Designing a minibinder for a DUF1934 protein

The target is a DUF1934 domain-containing protein from Lactobacillaceae.

Target sequence: MENNRIDVNVDLDMSVFQAGEMTHTKISEPGRFTRMGKSSYLTFNETMENNESASILVKITENGEIHLKREAKQNNLASMLYFTHHDHNSASVHSEYGVMQMKTYTKDSLVEIKDKPLQGKINIDYDLIYDDNIVGNYKFRLIFGV

Starting binder: MSEEVKILFKLFREFKELVDSFFASNPESKEEFKELAKEASMEFAINFAAIFFGPGPKEPPDLEELREFLEELKKKPKRN

Folding the sequences together gives this model.
């Protein structure tokens, strides 16, 4: 498992429309790509202003579902989002103080991964939903490669 | 940030308990309570989403506004 990791460069461009505001964030970090069974895994870190970091794991399942985990280790917090193309799935925050549960609705998704050289693209257009209300609209745009 | 997240979860738990208890006692609750509960619920969801599901937060969550929603909900009668 650990021996099959491939070092990559990760560029993430995230657009968020929430509470009447549009925000746009770009992240450029080194990461690692691993295939394991019929699933693919991309890991990278997000370094924040106060030297805190979050680890990010993107899993692509055999069936084309996308799982996104973000873990802030210094705070013992984890968030997990699950995306099913043109369908609803779940979003949750887990902490020692409780769990907050929402839903995703994936309006569109695309995964393209090529070898020789390793290069990939992961795009997700989704809504976060709480109590049947849209909390925000998200455009996740990620590329990675050697 | 850890303390604000702790308080956010405590307020959210209190909010959920208050709303669940009220609707258990008042299945045909008044529209005013439903509207205020909706507003509070959305404010919690926005804060959680900004902190955990999007780009990092620009500011700590607005805990005072959330506390104000809870106090308003506590003032509503259980049955009218």
């Amino acid at each position: 498992m650990e021996n099959n990791r491939i070092d990559v460069n990760v560029d993430l461009d995230m657009s968020v429309f929430q509470a009447g505001e549009m925000t746009h964030t770009k992240i450029s970090e080194p990461g690692r790509f691993t295939r394991m069974g019929k699933s693919s895994y991309l890991t990278f870190n997000e370094t924040m202003e106060n030297n805190e970091s979050a680890s990010i794991l993107v899993k692509i399942t055999e069936n084309g579902e996308i799982h996104l985990k973000r873990e802030a280790k210094q705070n013992n917090l984890a968030s997990m989002l699950y995306f099913t193309h043109h369908d609803h799935n779940s979003a949750s925050v887990h902490s020692e103080y409780g769990v907050m549960q929402m839903k995703t609705y994936t309006k569109d998704s695309l995964v393209e991964i090529k070898d020789k050289p390793l290069q990939g693209k992961i795009n997700i257009d989704y809504d976060l939903i709480y109590d049947d209300n849209i909390v925000g609209n998200y455009k996740f745009r990620l590329i990675f490669g050697v | 940030m850890s303390e604000e997240v702790k308080i956010l979860f405590k307020l959210f738990r209190e909010f959920k308990e208050l709303v669940d208890s009220f609707f258990a006692s008042n299945p045909e609750s008044k529209e005013e309570f439903k509207e205020l509960a909706k507003e509070a619920s959305m404010e919690f969801a926005i804060n959680f989403a900004a902190i955990f599901f999007g780009p990092g937060p620009k500011e700590p969550p607005d805990l005072e506004e959330l506390r104000e929603f809870l106090e308003e909900l506590k003032k509503k009668p259980k049955r009218n």

Every structure and binding effect described here is a computer prediction, not a measurement.

The first design makes four substitutions in the binder: F12→Y, K16→E, A45→S and A50→S. F12 rests on target M100 and Y130, and A45 on Y130 and V135, while K16 and A50 only graze the target. As a result of these changes, predicted affinity decreases. Y12 hydrogen-bonds to target Y130, and S45 keeps alanine's neighbors. A hydroxyl in that largely nonpolar spot may be costly, though its effect is not isolated. The starting binder remains the baseline, the best design so far.

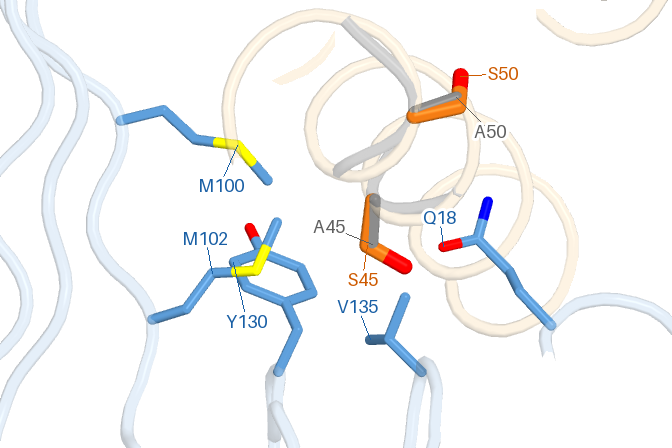
A45→S and A50→S near target Q18, Y130 and V135, with old side chains gray, new ones orange and target residues blue. Each close-up shows one of several predicted models, with close polar atoms joined by dashes; the text counts only contacts that most of the models share.

Next come L18→I, N26→G, S41→A and F53→M. L18 and N26 make no lasting target contact. On the second helix, S41 hydrogen-bonds to target D131, and F53 sits in a hydrophobic patch including target L81, V93, M102 and L128. In this variant, the binder's predicted hold is far weaker. No reliable bound structure emerges, so the cause is uncertain, but flexible methionine may be a poor fit for that patch.

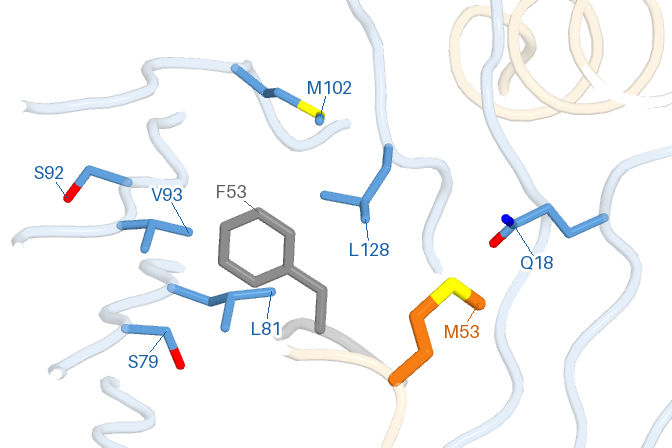
F53→M overlaid on the baseline pose, among target L81, V93, M102 and L128.

A45→G, on its own, removes the methyl group that the second helix presses against target Y130 and V135. The result: computed binding deteriorates sharply versus the baseline, and the binder's placement becomes uncertain. Glycine probably costs both packing and helix stability, since its flexible backbone is harder to hold in a helix.

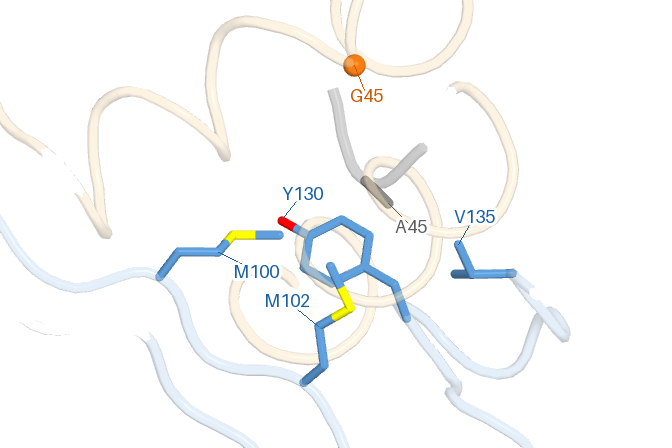
A45→G overlaid on the baseline pose, beside target Y130 and V135.

Another design combines A45→L, I51→V, P55→L and K58→L. A45 faces target Y130 and V135, P55 in the loop after the second helix lies on target M14, V16 and T25, and I51 and K58 are peripheral. With these substitutions, the modelled association seems to deteriorate greatly. There is no dependable structure to inspect. Leucine may crowd position 45, or losing proline may loosen the loop.

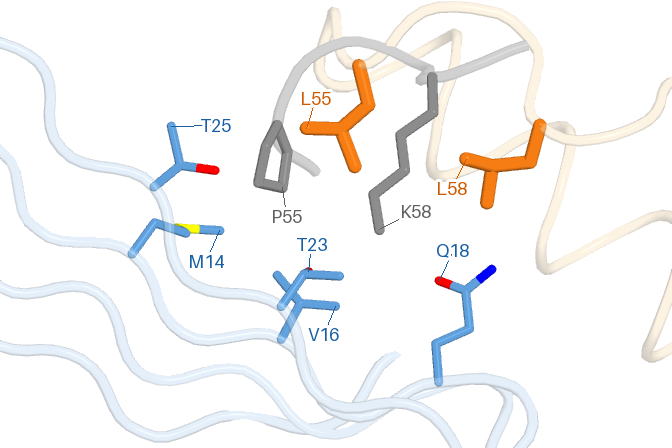
P55→L and K58→L overlaid on the baseline pose, near target M14, V16, T23 and T25.

V5→L, I46→Y, F48→L and P55→M all alter packing residues. V5 touches target L77, I46 touches Q18, F48 touches M100, and P55 covers the patch around M14. For this set, predicted binding is much lower, and the new contacts cannot be trusted. The replacements are all fairly hydrophobic, which suggests that shape matters here as well as greasiness.

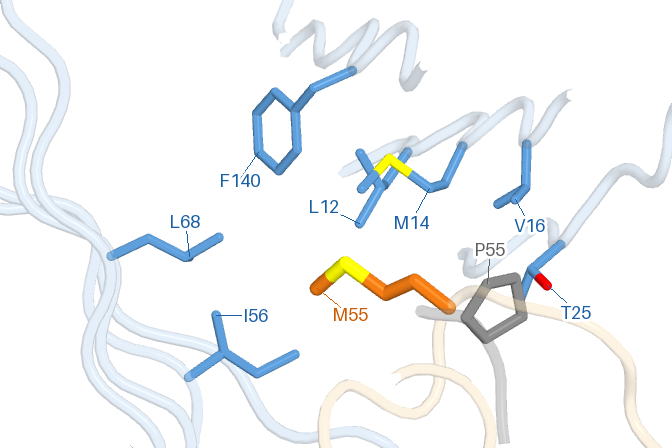
P55→M with target L12, M14, V16 and T25.

The next design carries M1→G, K6→M, A49→H and A50→L. M1 has no regular partner, and K6 leans on target Y97. Both alanines skim target Q18, with A49 also close to M102, L128, V135 and Y138. As a result of these substitutions, expected affinity drops steeply, leaving no clear binding arrangement. Lightly touching alanines can mark places where a helix passes close to its partner, so larger residues may not fit.

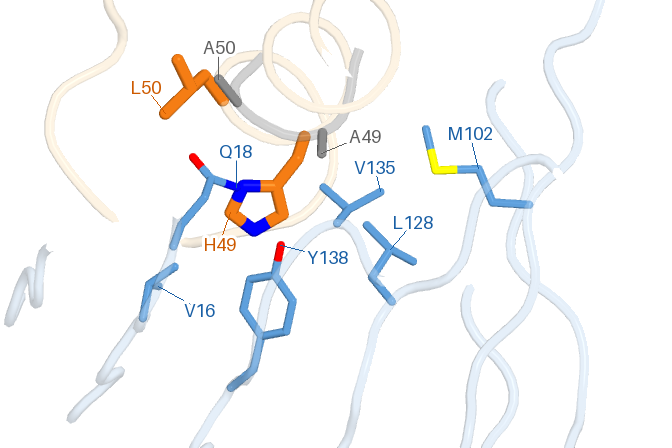
A49→H and A50→L near target Q18, M102, L128 and Y138.

V5→T, F9→I, F52→W and K58→P follow. V5 and F52 share target L77, and F52 also meets V93 and makes a backbone hydrogen bond to S79. F9, on the first helix, lies along target S95, Y97, G98 and V99, while K58 brushes T23. In this variant, the modelled hold is much weaker, with no trustworthy pose. One possibility is that branched isoleucine cannot replace the flat ring of F9.

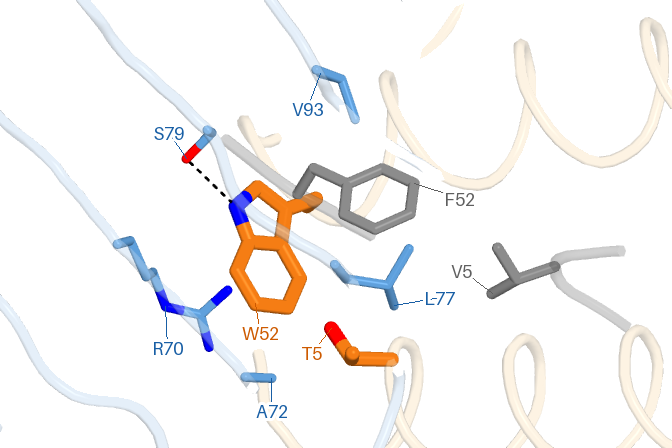
F52→W and V5→T beside target L77, S79 and V93.

Now consider F12→W, I46→R, A50→G and G54→N. F12 packs against target M100 and Y130 and I46 against Q18, whereas A50 and loop residue G54 hardly reach the target. The outcome: predicted binding improves over the baseline.

W12 keeps the same partners, and R46 extends to target A19 and V135. N54 touches target V16 and hydrogen-bonds to Q18 and, through the backbone, to R70. Arginine's long chain and asparagine's amide plausibly suit this mix of polar and nonpolar surface, although no single change can take the credit. All four enter the baseline.

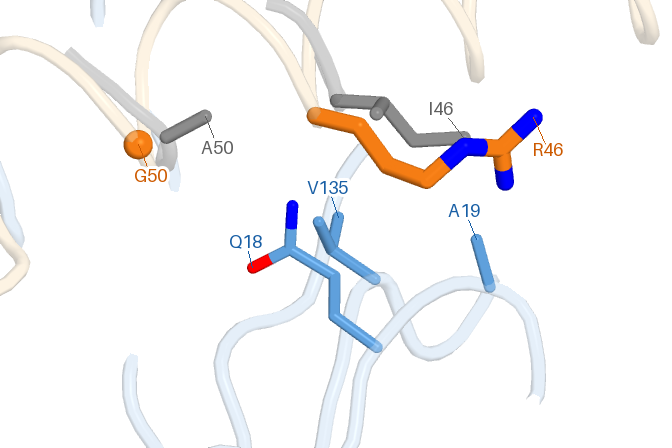
I46→R and A50→G with target Q18, A19 and V135.

On that background come V5→F, A45→I, R46→S and F52→Y. V5 now touches target L77 and Y97, A45 meets M102, Y130 and V135, R46 spans Q18, A19 and V135, and F52 rests on L77 and V93. With these changes, the computed association appears to worsen substantially. F5 and I45 add contacts, but S46 loses arginine's packing and Y52 loses the backbone bond to target S79. The extra bulk may keep the helices from seating properly.

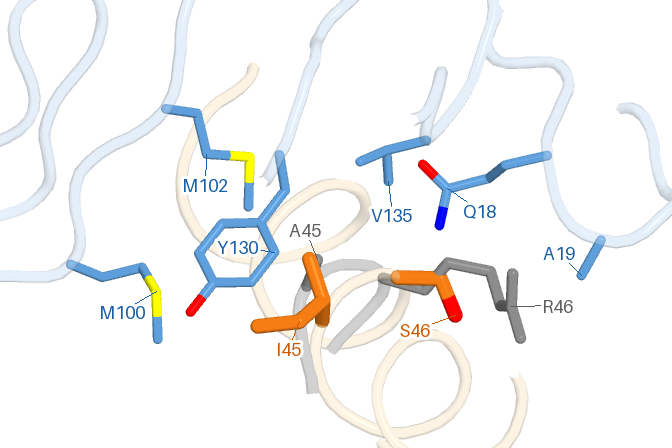
A45→I and R46→S near target Q18, M100, Y130 and V135.

V5→F is then combined with R13→A, N54→K and P57→H. V5 lies against target L77 and Y97, R13 hydrogen-bonds to the Y97 backbone, N54 bonds to Q18 and R70, and P57 skims T25 and E46. For this design, predicted binding is lower. F5 trades target Y97 for N75, A13 has no steady partner, and K54 bonds to target T23 instead. Losing the original hydrogen bonds is a likely contributor.

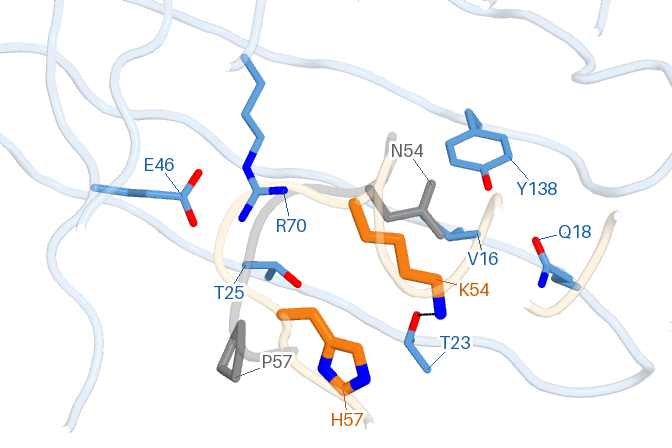
N54→K and P57→H among target Q18, T23, E46 and R70.

V5→L, F9→I, S41→G and M42→I involve both helices. V5 and F9 flank target Y97, S41 now rests on Y130, and M42 lies on N133 and V135. As a result of these substitutions, computed affinity decreases sharply, and the binder cannot be placed with confidence. The loss of F9's ring is again a suspect, as is another glycine within a helix.

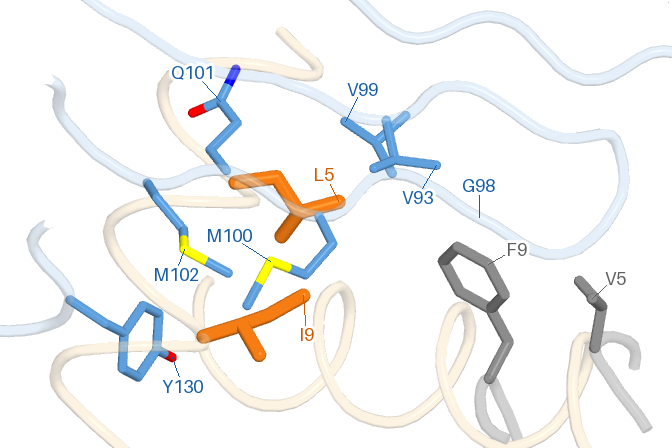
F9→I and V5→L overlaid on the baseline pose, near target G98, V99 and M100.

G56→Y changes a single loop residue, one whose backbone hydrogen-bonds to target E46. In this variant, the binder's predicted hold is weaker. Tyrosine reaches target M48, but the E46 bond disappears, as does the backbone bond from binder F52 to target S79. Glycine probably allows a loop shape that a large side chain disturbs.

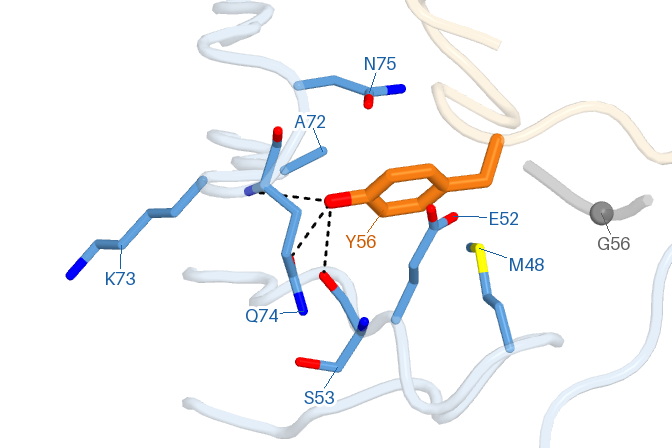
G56→Y near target M48, with the earlier binder overlaid on the new pose.

The next substitutions are V5→I, A49→I, F52→Y and F53→W. V5 and F52 adjoin target L77, A49 sits lightly by M102 and L128, and F53 occupies the patch around L81 and V93. The prediction: binding falls far below the baseline. I49 packs more extensively and Y52 bonds to the backbone of target E71 and A72, but the bonds from binder 52 to target S79 and binder N54 to target Q18 are lost. Enlarging these neighbors together may displace the adjoining loop.

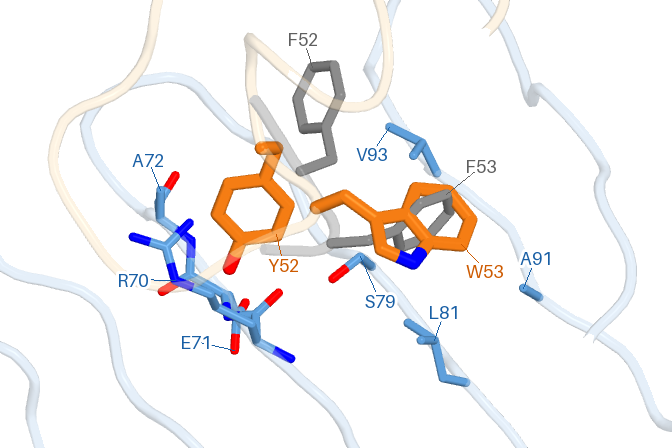
F53→W and F52→Y with target E71, A72, S79, L81 and V93.

F52→A removes the ring that lies against target L77 and V93, near the end of the second helix. With this one substitution, the modelled association seems to improve, and A52 joins the baseline. Alanine keeps the V93 contact and the backbone bond to target S79. Meanwhile binder I51 takes over target L77, F9 reaches M100, and N54 bonds to Y138. The ring may have been keeping its neighbors from settling onto the surface.

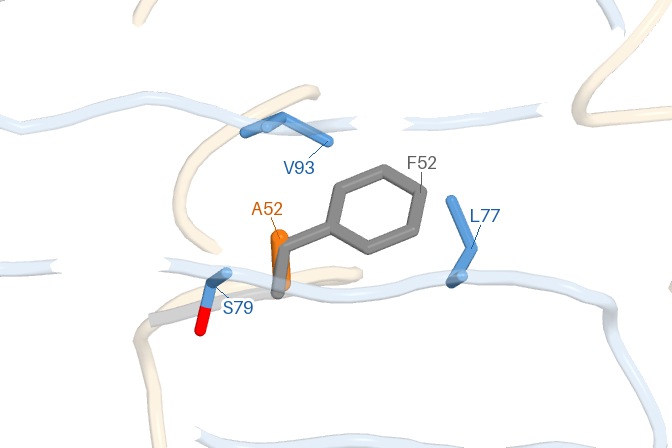
F52→A beside target L77, S79 and V93.

F9→N, S41→M, F48→W and N54→I come next. F9 and F48 both touch target M100, with F9 also lining the Y97 loop. S41 meets target Y130, and N54 bonds to Q18 and Y138. For this combination, expected binding is far lower. N9 bonds to target S95 but gives up most of the ring's packing, and I54 cannot make side-chain hydrogen bonds. The wider reach of W48 apparently does not compensate.

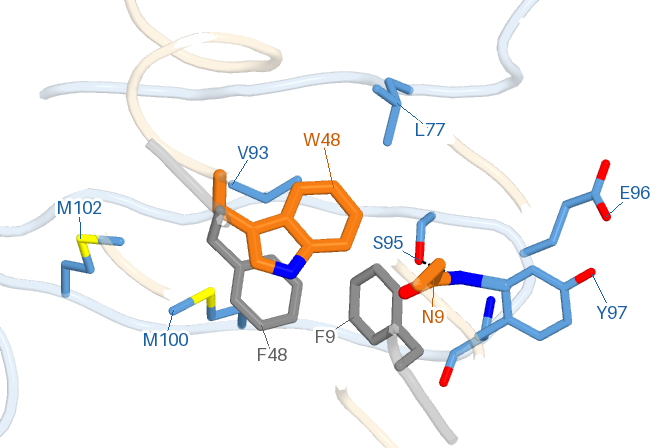
F9→N and F48→W near target L77, S95, Y97 and M100.

Another design brings together F9→I, S41→T, F53→N and K58→L. F9 lines the target's Y97 loop, S41 touches Y130, F53 covers the hydrophobic patch, and K58 sits near the similarly charged target R70. As a result of these changes, predicted affinity plunges, with no credible bound pose. Any relief of charge repulsion is presumably outweighed by losing F9's ring or placing a polar amide among nonpolar residues.

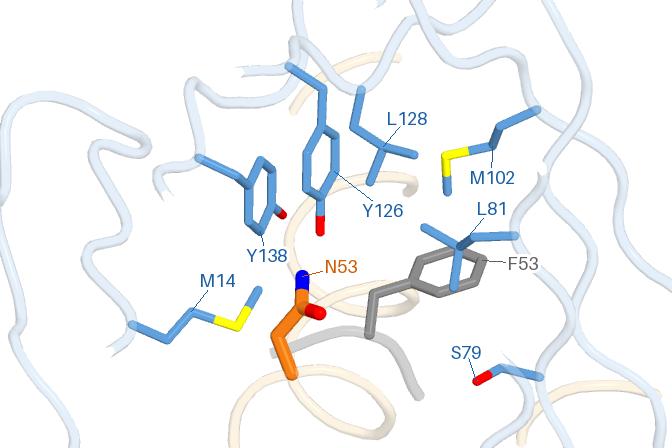
F53→N overlaid on the baseline pose, among target L81, M102 and L128.

Then come V5→I, K34→D, M42→I and F53→I. In this baseline V5 only grazes the target and K34 has no stable contact, while M42 lies on target N133 and V135 and F53 still fills its patch. In this variant, the binder's predicted hold is stronger, and all four substitutions are kept.

I5 packs against target N75, L77 and Y97. I53 retains target L81, V93 and L128, I42 retains N133, and D34 stays clear. Binder W12 also gains a hydrogen bond to target Y130. A compact hydrophobe at 53 and a fuller one at 5 may seat the helices better, but their effects cannot be separated from the rest.

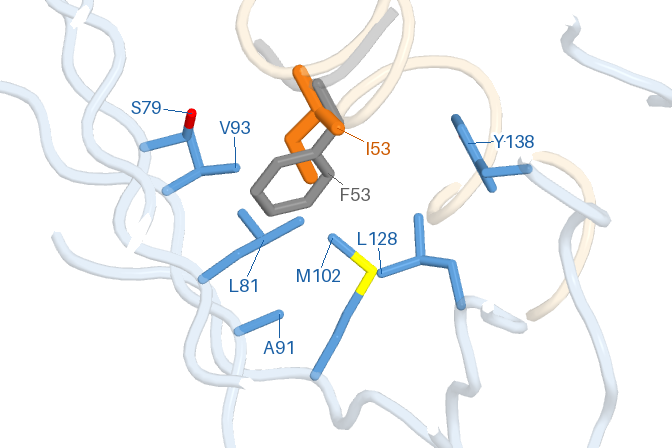
F53→I with target L81, V93 and L128.

F9→L, R13→Q, A49→Y and A52→W are made on this baseline. F9 and R13 grip the target's Y97 loop, A49 skims Q18, L128 and Y138, and A52 touches V93 while its backbone bonds to R70 and S79. With these substitutions, the computed association seems to deteriorate severely, and no convincing complex forms. Large rings probably overcrowd the two alanine sites, and the grip on the loop may suffer too.

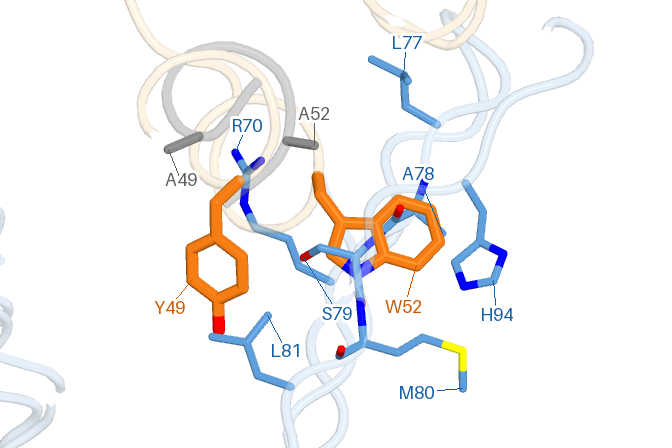
A52→W and A49→Y overlaid on the baseline pose, near target R70, L77 and S79.

The best design overall carries V5→I, F12→W, K34→D, M42→I, I46→R, A50→G, F52→A, F53→I and G54→N. It is predicted to bind far better than the starting binder, with a confidently modelled interface.

Final binder: MSEEIKILFKLWREFKELVDSFFASNPESKEEFDELAKEASIEFARNFAGIAINPGPKEPPDLEELREFLEELKKKPKRN

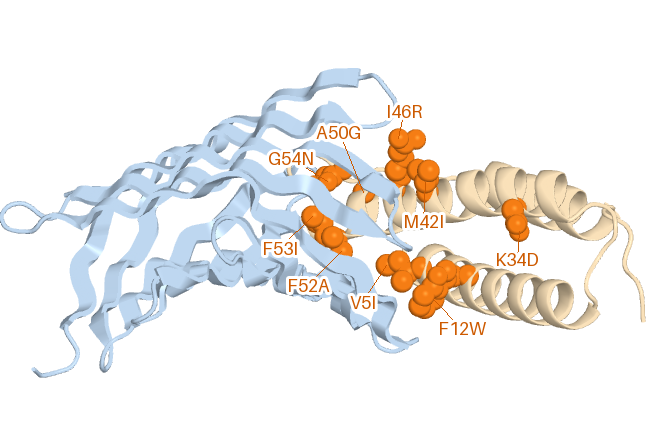
The final complex, with the target pale blue, the binder pale orange and side chains that differ from the start as orange spheres.

On the binder's first helix, the predictions favor isoleucine at 5 against target L77, aromatic rings at 9 and 12 over the stretch from target Y97 to M100, and R13 bonding to the Y97 backbone. Every design that replaces F9 fares much worse, although each also has other changes.

On the second helix, they favor alanine at 45, 49 and 52, with the clearest evidence coming from single substitutions: alanine beats glycine at 45 and phenylalanine at 52. Around these small residues, the best design sets F48 on target M100, a hydrophobic residue at 53 on target L81, V93 and L128, and a long arginine at 46 across target Q18, A19 and V135. In the binder's loop, the preferred combination is N54 bonding to target Q18 and Y138, P55 resting on M14 and T25, and G56 offering its backbone to E46.

The predictions argue against bulk at binder positions 45, 49, 52 and 56, and more tentatively against polar side chains at 9, 45 and 53. Extra contacts are no guarantee of improvement. This target appears to prefer a close fit that preserves the hydrogen bonds around the end of the second helix.